An exposed methionine sits at the heart of this site on an alpha/beta hydrolase from Hyphomicrobiales, its flexible, greasy side chain offered to a binder from the face of a helix. The starting design was a helical minibinder of 94 residues. All structures and binding effects here are computed estimates, and only experiments could confirm them.

Target sequence: MKIAEADILIVPGLGGASADHWQTNWVKKMPTAQLVEQENWTNPDPEKWADKLHHAIMMCTRPVVLVGHSLGVHTISRTAQKLTDTKVAGAFLVAPLDIENNKNVSKKSQKFAPIVQDPLPFPSLMIGSSNDPFCDVEAAAQMAAAWGANFNNAGEIGHVNPKAGFGPWPEGLMAFANLMRRI

Starting binder: DDDDDDDDDDKRYMRRLVRKFEKFAEEFDDDLFEEIFGDDDDDDDDDEEERELRRLYRTFKRFLRALESGGNVSVSDLKRVLFDLTIFILKKLI

In silico complex, binder last:
Amino acid sequence: MKIAEADILIVPGLGGASADHWQTNWVKKMPTAQLVEQENWTNPDPEKWADKLHHAIMMCTRPVVLVGHSLGVHTISRTAQKLTDTKVAGAFLVAPLDIENNKNVSKKSQKFAPIVQDPLPFPSLMIGSSNDPFCDVEAAAQMAAAWGANFNNAGEIGHVNPKAGFGPWPEGLMAFANLMRRI
Amino acid sequence: DDDDDDDDDDKRYMRRLVRKFEKFAEEFDDDLFEEIFGDDDDDDDDDEEERELRRLYRTFKRFLRALESGGNVSVSDLKRVLFDLTIFILKKLI
Repeated sequence: MKIAEADILIVPGLGGASADHWQTNWVKKMPTAQLVEQENWTNPDPEKWADKLHHAIMMCTRPVVLVGHSLGVHTISRTAQKLTDTKVAGAFLVAPLDIENNKNVSKKSQKFAPIVQDPLPFPSLMIGSSNDPFCDVEAAAQMAAAWGANFNNAGEIGHVNPKAGFGPWPEGLMAFANLMRRI
Repeated sequence: DDDDDDDDDDKRYMRRLVRKFEKFAEEFDDDLFEEIFGDDDDDDDDDEEERELRRLYRTFKRFLRALESGGNVSVSDLKRVLFDLTIFILKKLI
């Protein structure tokens, strides 16, 4: 599927996506990509965040592709439980938080617990990191298995945020292109 | 002694990144890839986006020559060029 044929919804985590975040770069460069807005980026509410994403999906007129990072991955998995149609064609899931077991994860993000244990109703690719301070790579792989997502261990890429050096992220974009090719 | 390895680590990373991009580009469609990156000009080559792609590819080839000759190349500049090339492939070839 070409990016021109999809509505691409960008789903950031806690604090949103800063100006130098790879998600922000994708919105700037992909004309059919848009950020899913939340009312409060620093005090997330699981139900409001899922409702905002659900509404954004319902307003799309093309097949929907979801791009989640960090807490945004859990926004996607929670929203997937509300879906009753096939509008979502796929998801790209980057560096999920271990919201149940990792002690570095903020209490605000822990509100998204428990981790969804149901398969996602669309093809998914998860990118995990072997040195993510917010999720052991084995825990990320277990989420991918529970969700029926393909799992890619990208090695030592930290939390895949600007602090870890991931403004420009050509490797991630190539992985996203491979997902788009399959759907 | 360990300080000397920092530049070599960057060059190893950049070579790996280049190999990943070349493999990625080759897998999409050899005919379309050669049409866009080759010397093939057809009536559709008037597209401003395709001219921009050729400029990006030529910039990338200059980076490769500099990397191979031991010249000074920047990881951030390579990542930017490859990001733009991959964006174009996403727009046109998938």

That methionine, M174, shared a largely nonpolar surface with target P170, L173 and A177, bordered by the charged K29, E171 and R181. The binder covered it mainly with helices 1 and 4. Each round made substitutions in the reference, the highest-ranked binder up to that point.

## Round 1

Y13R, E27D, K79G and I87L together underperformed the starting design in silico. In binder helix 1, arginine 13 lost the tyrosine's hydrogen bond to target E171, despite its complementary charge. In helix 4, glycine 79 gave up a hydrogen bond to the target G165 backbone and most proline contact, while L87 lost target L173. D27 kept its backbone bond to target R181. Any of the losses could have mattered, and the set was dropped.

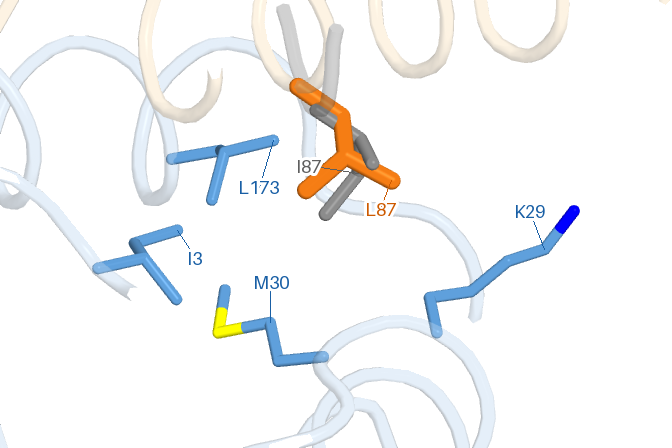
I87L near target K29, M30 and L173, with the old side chain gray, the new one orange and target residues blue. The close-ups each come from a single predicted structure, whose polar contacts are dashed; the description keeps to bonds found in a majority of the models.

## Round 2

Pairing I87L with L90M, both in helix 4, gave a predicted gain. This time L87 kept all the isoleucine's partners: target K29, M30 and L173. M90 retained target I3, L173 and A177 and also reached F176. A longer, unbranched side chain may fit this hydrophobic patch better, although neither substitution was tested alone. This design became the reference.

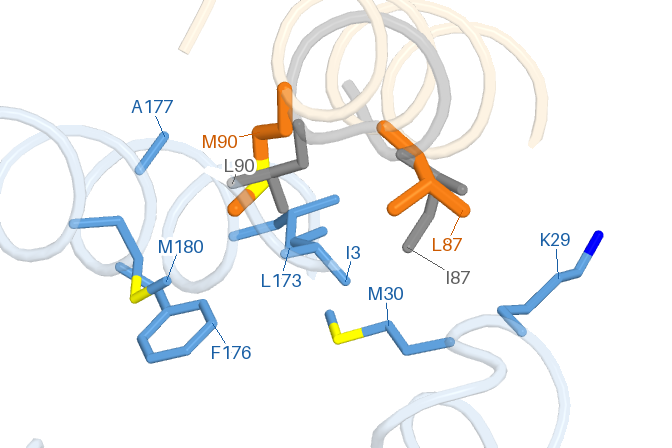
L90M and I87L beside target I3, M30, L173 and F176.

## Round 3

With F28V and K79M, predicted binding was essentially unchanged. The smaller loop residue V28 still touched target R181. M79 could not hydrogen-bond to target G165 but lay against P168 and P170, whose rings suit a nonpolar chain. Binder K20 gained a salt bridge to target E171 as binder E27 lost one to R181, perhaps an even trade. The reference stayed.

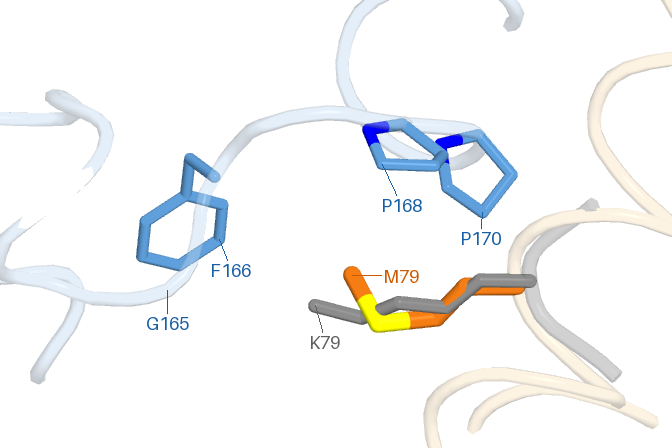
K79M near target G165, P168 and P170.

## Round 4

The predicted effect of E27D plus K79R was neutral. The shorter aspartate in the binder loop hardly reached target R181, losing both salt bridge and backbone bond. R79 preserved the lysine's contacts with target G165 and P170 and added F166. These changes may have cancelled, or simply mattered little, and neither was kept.

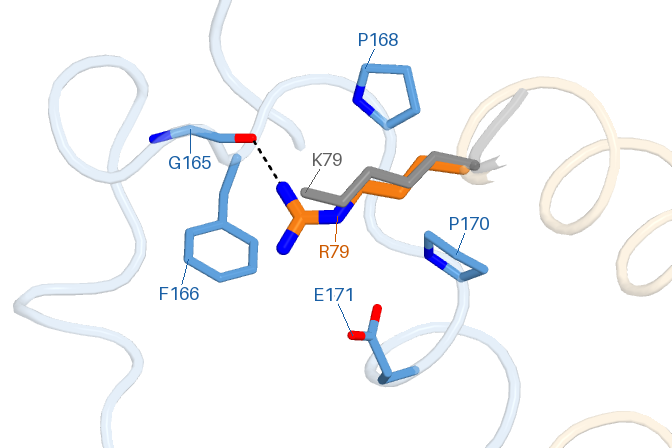
K79R beside target G165, F166 and P170.

## Round 5

K11R with K79R left predicted affinity about level. Position 11, in helix 1, had no lasting target contact with either basic side chain. R79 again added target F166, suggesting that this extra contact was worth little. The reference was retained.

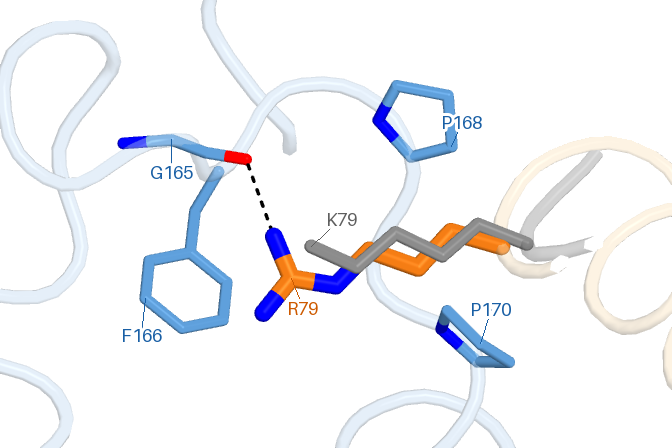
K79R with target G165, F166, P168 and P170.

## Round 6

F28H and I94L performed on a par with the reference in silico. H28 lay against target R181 as phenylalanine had, although binder E27 lost its salt bridge there. At the binder's C terminus, L94 kept target A177 and R181 but released M180. Both loop positions appeared to tolerate some reshaping, and the pair was set aside.

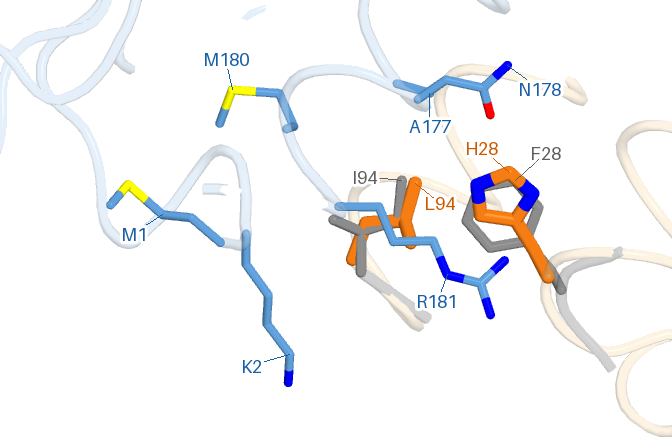
I94L and F28H near target A177, M180 and R181.

## Round 7

Neither a predicted gain nor a loss followed F24L and F28D, which were not adopted. L24, in helix 1, still covered target M174 and A177 and added a backbone hydrogen bond to R181, so an aromatic ring seemed dispensable there. D28 only grazed target R181 despite their opposite charges. Binder M90 made new contacts with the target I3 backbone and M180, possibly compensating.

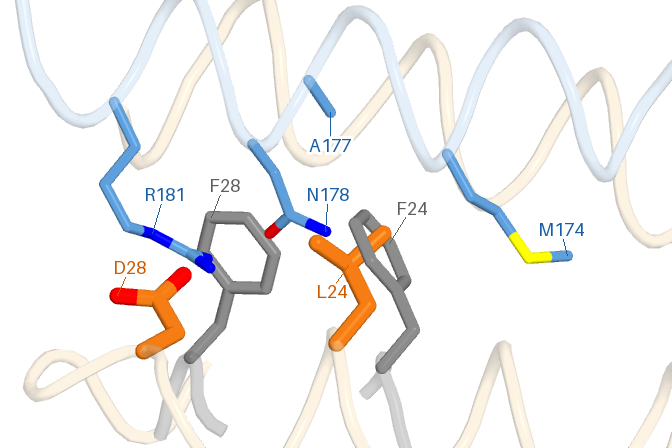
F24L and F28D beside target M174, A177 and R181.

## Round 8

Predicted binding was weaker with K79R and L85N, and the reference stood. R79 made the same contacts as in the neutral rounds 4 and 5, while position 85 had no stable target contact before or after. The contacts therefore leave the loss unexplained. One possibility is that asparagine, polar and a poor helix former, unsettled helix 4.

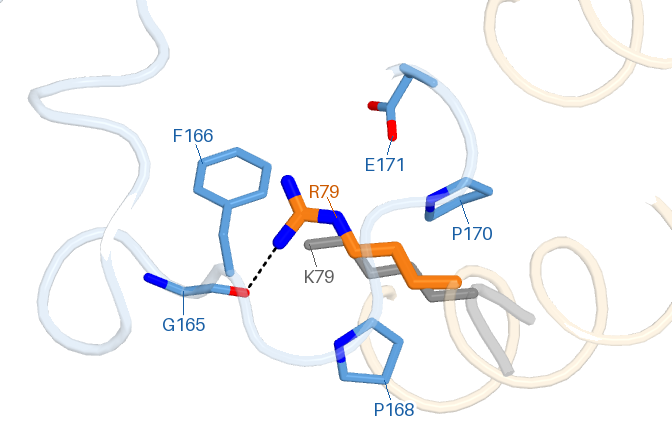
K79R near target G165, F166 and P170.

## Round 9

K20A and F21L, neighbors in helix 1, produced a predicted loss and were discarded. Position 20 was marginal to the interface as either residue. L21 still met target M174, but binder L17 lost target P170. Smaller side chains may have loosened this helix's fit, since phenylalanine offers methionine a broader surface than leucine does.

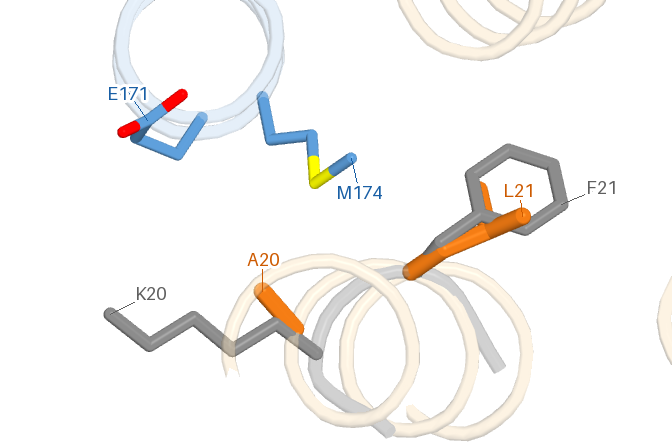
F21L and K20A facing target E171 and M174.

## Round 10

The combination of E27D, G38R, L82I and L93F outperformed the reference in silico. Unlike in round 4, D27 lay against target R181 and kept the salt bridge, though not the backbone bond. I82 in helix 4 met target P170 as leucine had, and binder F24 gained target N178. Loop residue R38 and helix 4 residue F93 made no sustained target contact. These modest shifts did not reveal which substitution helped. All four were carried forward in the new reference.

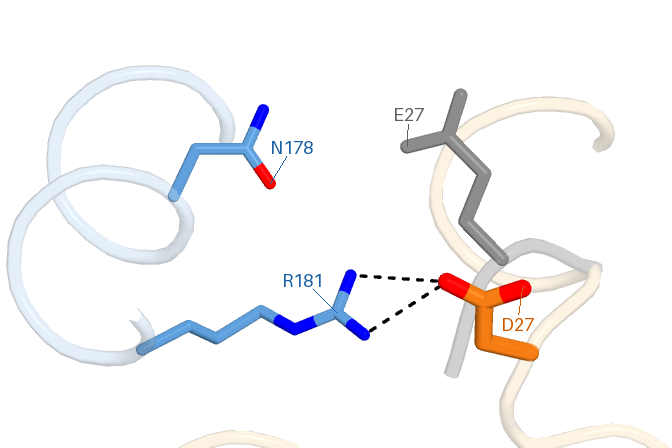
E27D beside target N178 and R181.

## Round 11

Y13F, F83L, L87A and I94V brought a large predicted loss. Without its hydroxyl, F13 could not hydrogen-bond to target E171. In helix 4, L83 lost target W26 and K29, while A87 lost M30 and scarcely reached K29. V94 gained a backbone bond to target K2 but left A177. Shrinking several side chains probably left the interface underfilled, and none was kept.

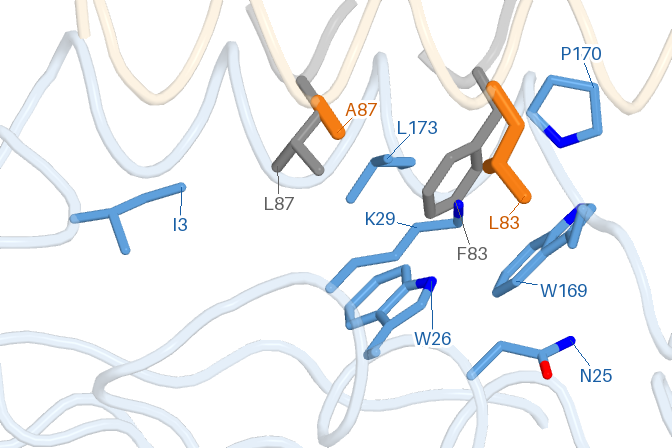
F83L and L87A near target W26, K29, P170 and L173.

## Round 12

Predicted affinity was lower with L17H and F24W, so the reference held. H17 traded nonpolar contact with target P170 for a hydrogen bond to E171, and binder Y13 lost its hold on that glutamate. W24 added hydrogen bonds to target N178 and the M174 backbone. New polar bonds must repay the cost of shedding water, and these apparently did not make up for the lost contacts.

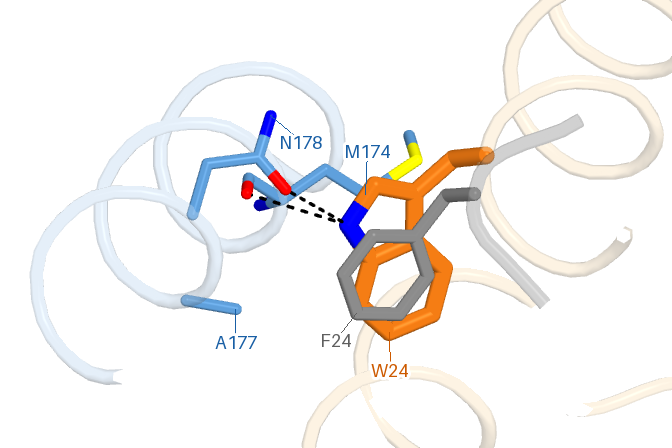
F24W against target M174, A177 and N178.

## Round 13

L17R, F21W, I82L and T86L underperformed by a wide margin in silico and were rejected. R17 formed a salt bridge with target E171 but left P170, and W21 abandoned target M174 to hydrogen-bond with E171, which binder Y13 no longer contacted. In helix 4, L82 kept target P170, while L86 exchanged L173 for P170. Crowding the glutamate at the expense of the hydrophobic center was a plausible cause.

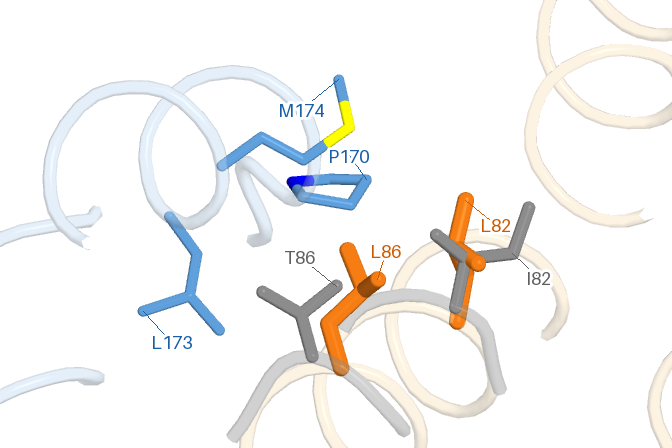
T86L and I82L beside target P170, L173 and M174.

## Round 14

For K20L, R51E, A66K and D84N, the predicted effect was negligible. L20 made fuller contact with target E171 and M174, whereas uncharged N84 in helix 4 lost the salt bridge to target K29. Positions 51 and 66, in helix 3, remained outside the interface. That salt bridge seemed expendable, at least in this combination. The reference stayed in place.

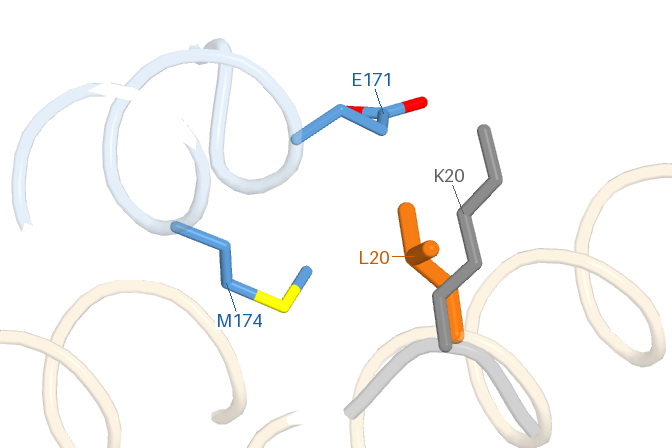
K20L next to target E171 and M174.

## Round 15

K20L with R80Q matched the reference in predicted binding and did not replace it. L20 again rested against target E171 and M174, while position 80 in helix 4 went from skimming target P168 to skimming K29. Even with binder D84 retained, the added nonpolar contact brought no evident benefit.

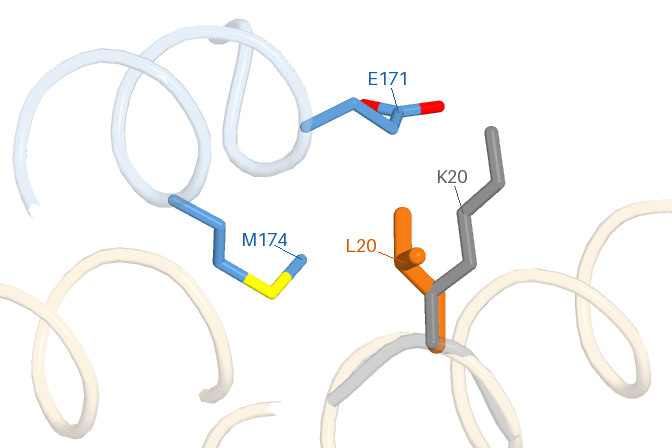
K20L alongside target E171 and M174.

## Round 16

D10I and K79R made little difference to predicted affinity and were not kept. Position 10 in helix 1 stayed clear of the target. R79 retained target P170 and added a hydrogen bond to the P168 backbone and a salt bridge to E171. Such bonds at an interface's edge compete with water, which may explain the flat result.

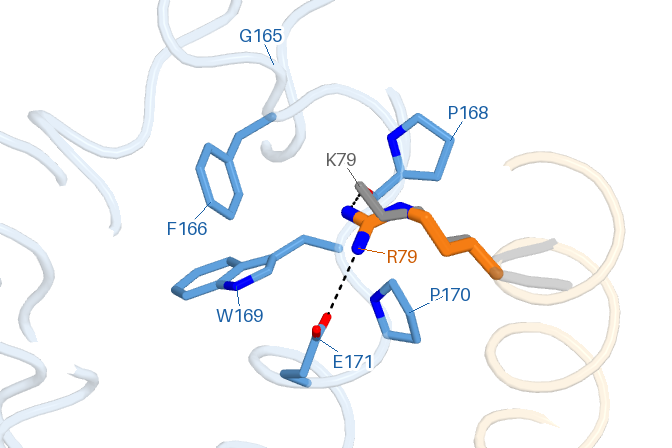
R79, from the K79R substitution, near target P168, P170 and E171.

## Round 17

Predicted binding was far weaker after F24M, K79V, M90F and I94W. M24 held target M174 but lost A177 and N178. V79 touched target P168 and P170, while binder I82 lost P170. F90 added target M180, and W94 lost it while bonding to the K2 backbone. Two bulkier rings close together may have disturbed the seating of helix 4, though no single substitution could be blamed. The reference stayed.

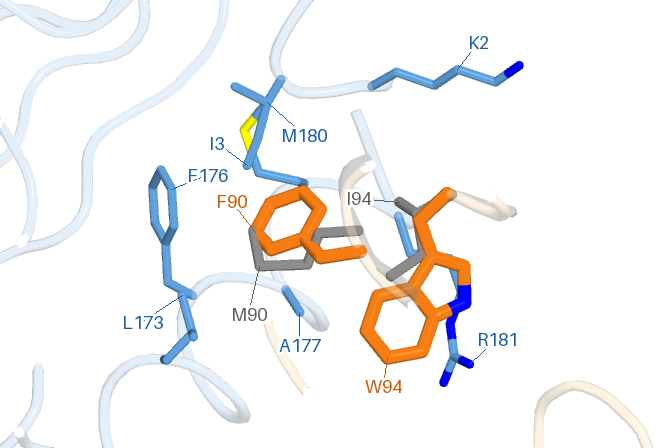
M90F and I94W among target I3, F176, M180 and R181.

## What the target wants

The best design overall came from round 10. It carried E27D, G38R, L82I, L87 and M90 (from I87L and L90M), and L93F, and it outperformed the start in silico with a confidently predicted interface.

Final binder: DDDDDDDDDDKRYMRRLVRKFEKFAEDFDDDLFEEIFRDDDDDDDDDEEERELRRLYRTFKRFLRALESGGNVSVSDLKRVIFDLTLFIMKKFI

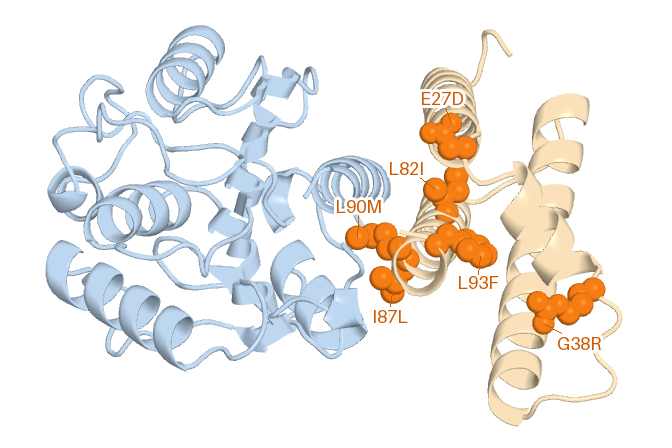
The final complex, with the target pale blue, the binder pale orange and side chains that differ from the start as orange spheres.

The predictions favor a well-filled hydrophobic center. In binder helix 1, that means L17 against target P170, F21 on M174, and phenylalanine or leucine at 24 across M174 and A177. In helix 4, they favor I82 on target P170, aromatic F83 reaching W26 and K29, compact T86 beside L173 and M174, L87 on K29 and M30, and flexible M90 against I3 and F176. An aliphatic residue at 94 completes the cover near target R181.

Among polar contacts, the predictions favor keeping the bond from binder Y13 to target E171, since every design lacking it fared worse, though always with other changes. The salt bridges from binder positions 27 and 84 appeared less important, and positions 28 and 79 accepted several side chains. The combinations to avoid are those that shrink 83 and 87, make 17 or 85 polar, move 21 off target M174, or put bulky rings at both 90 and 94.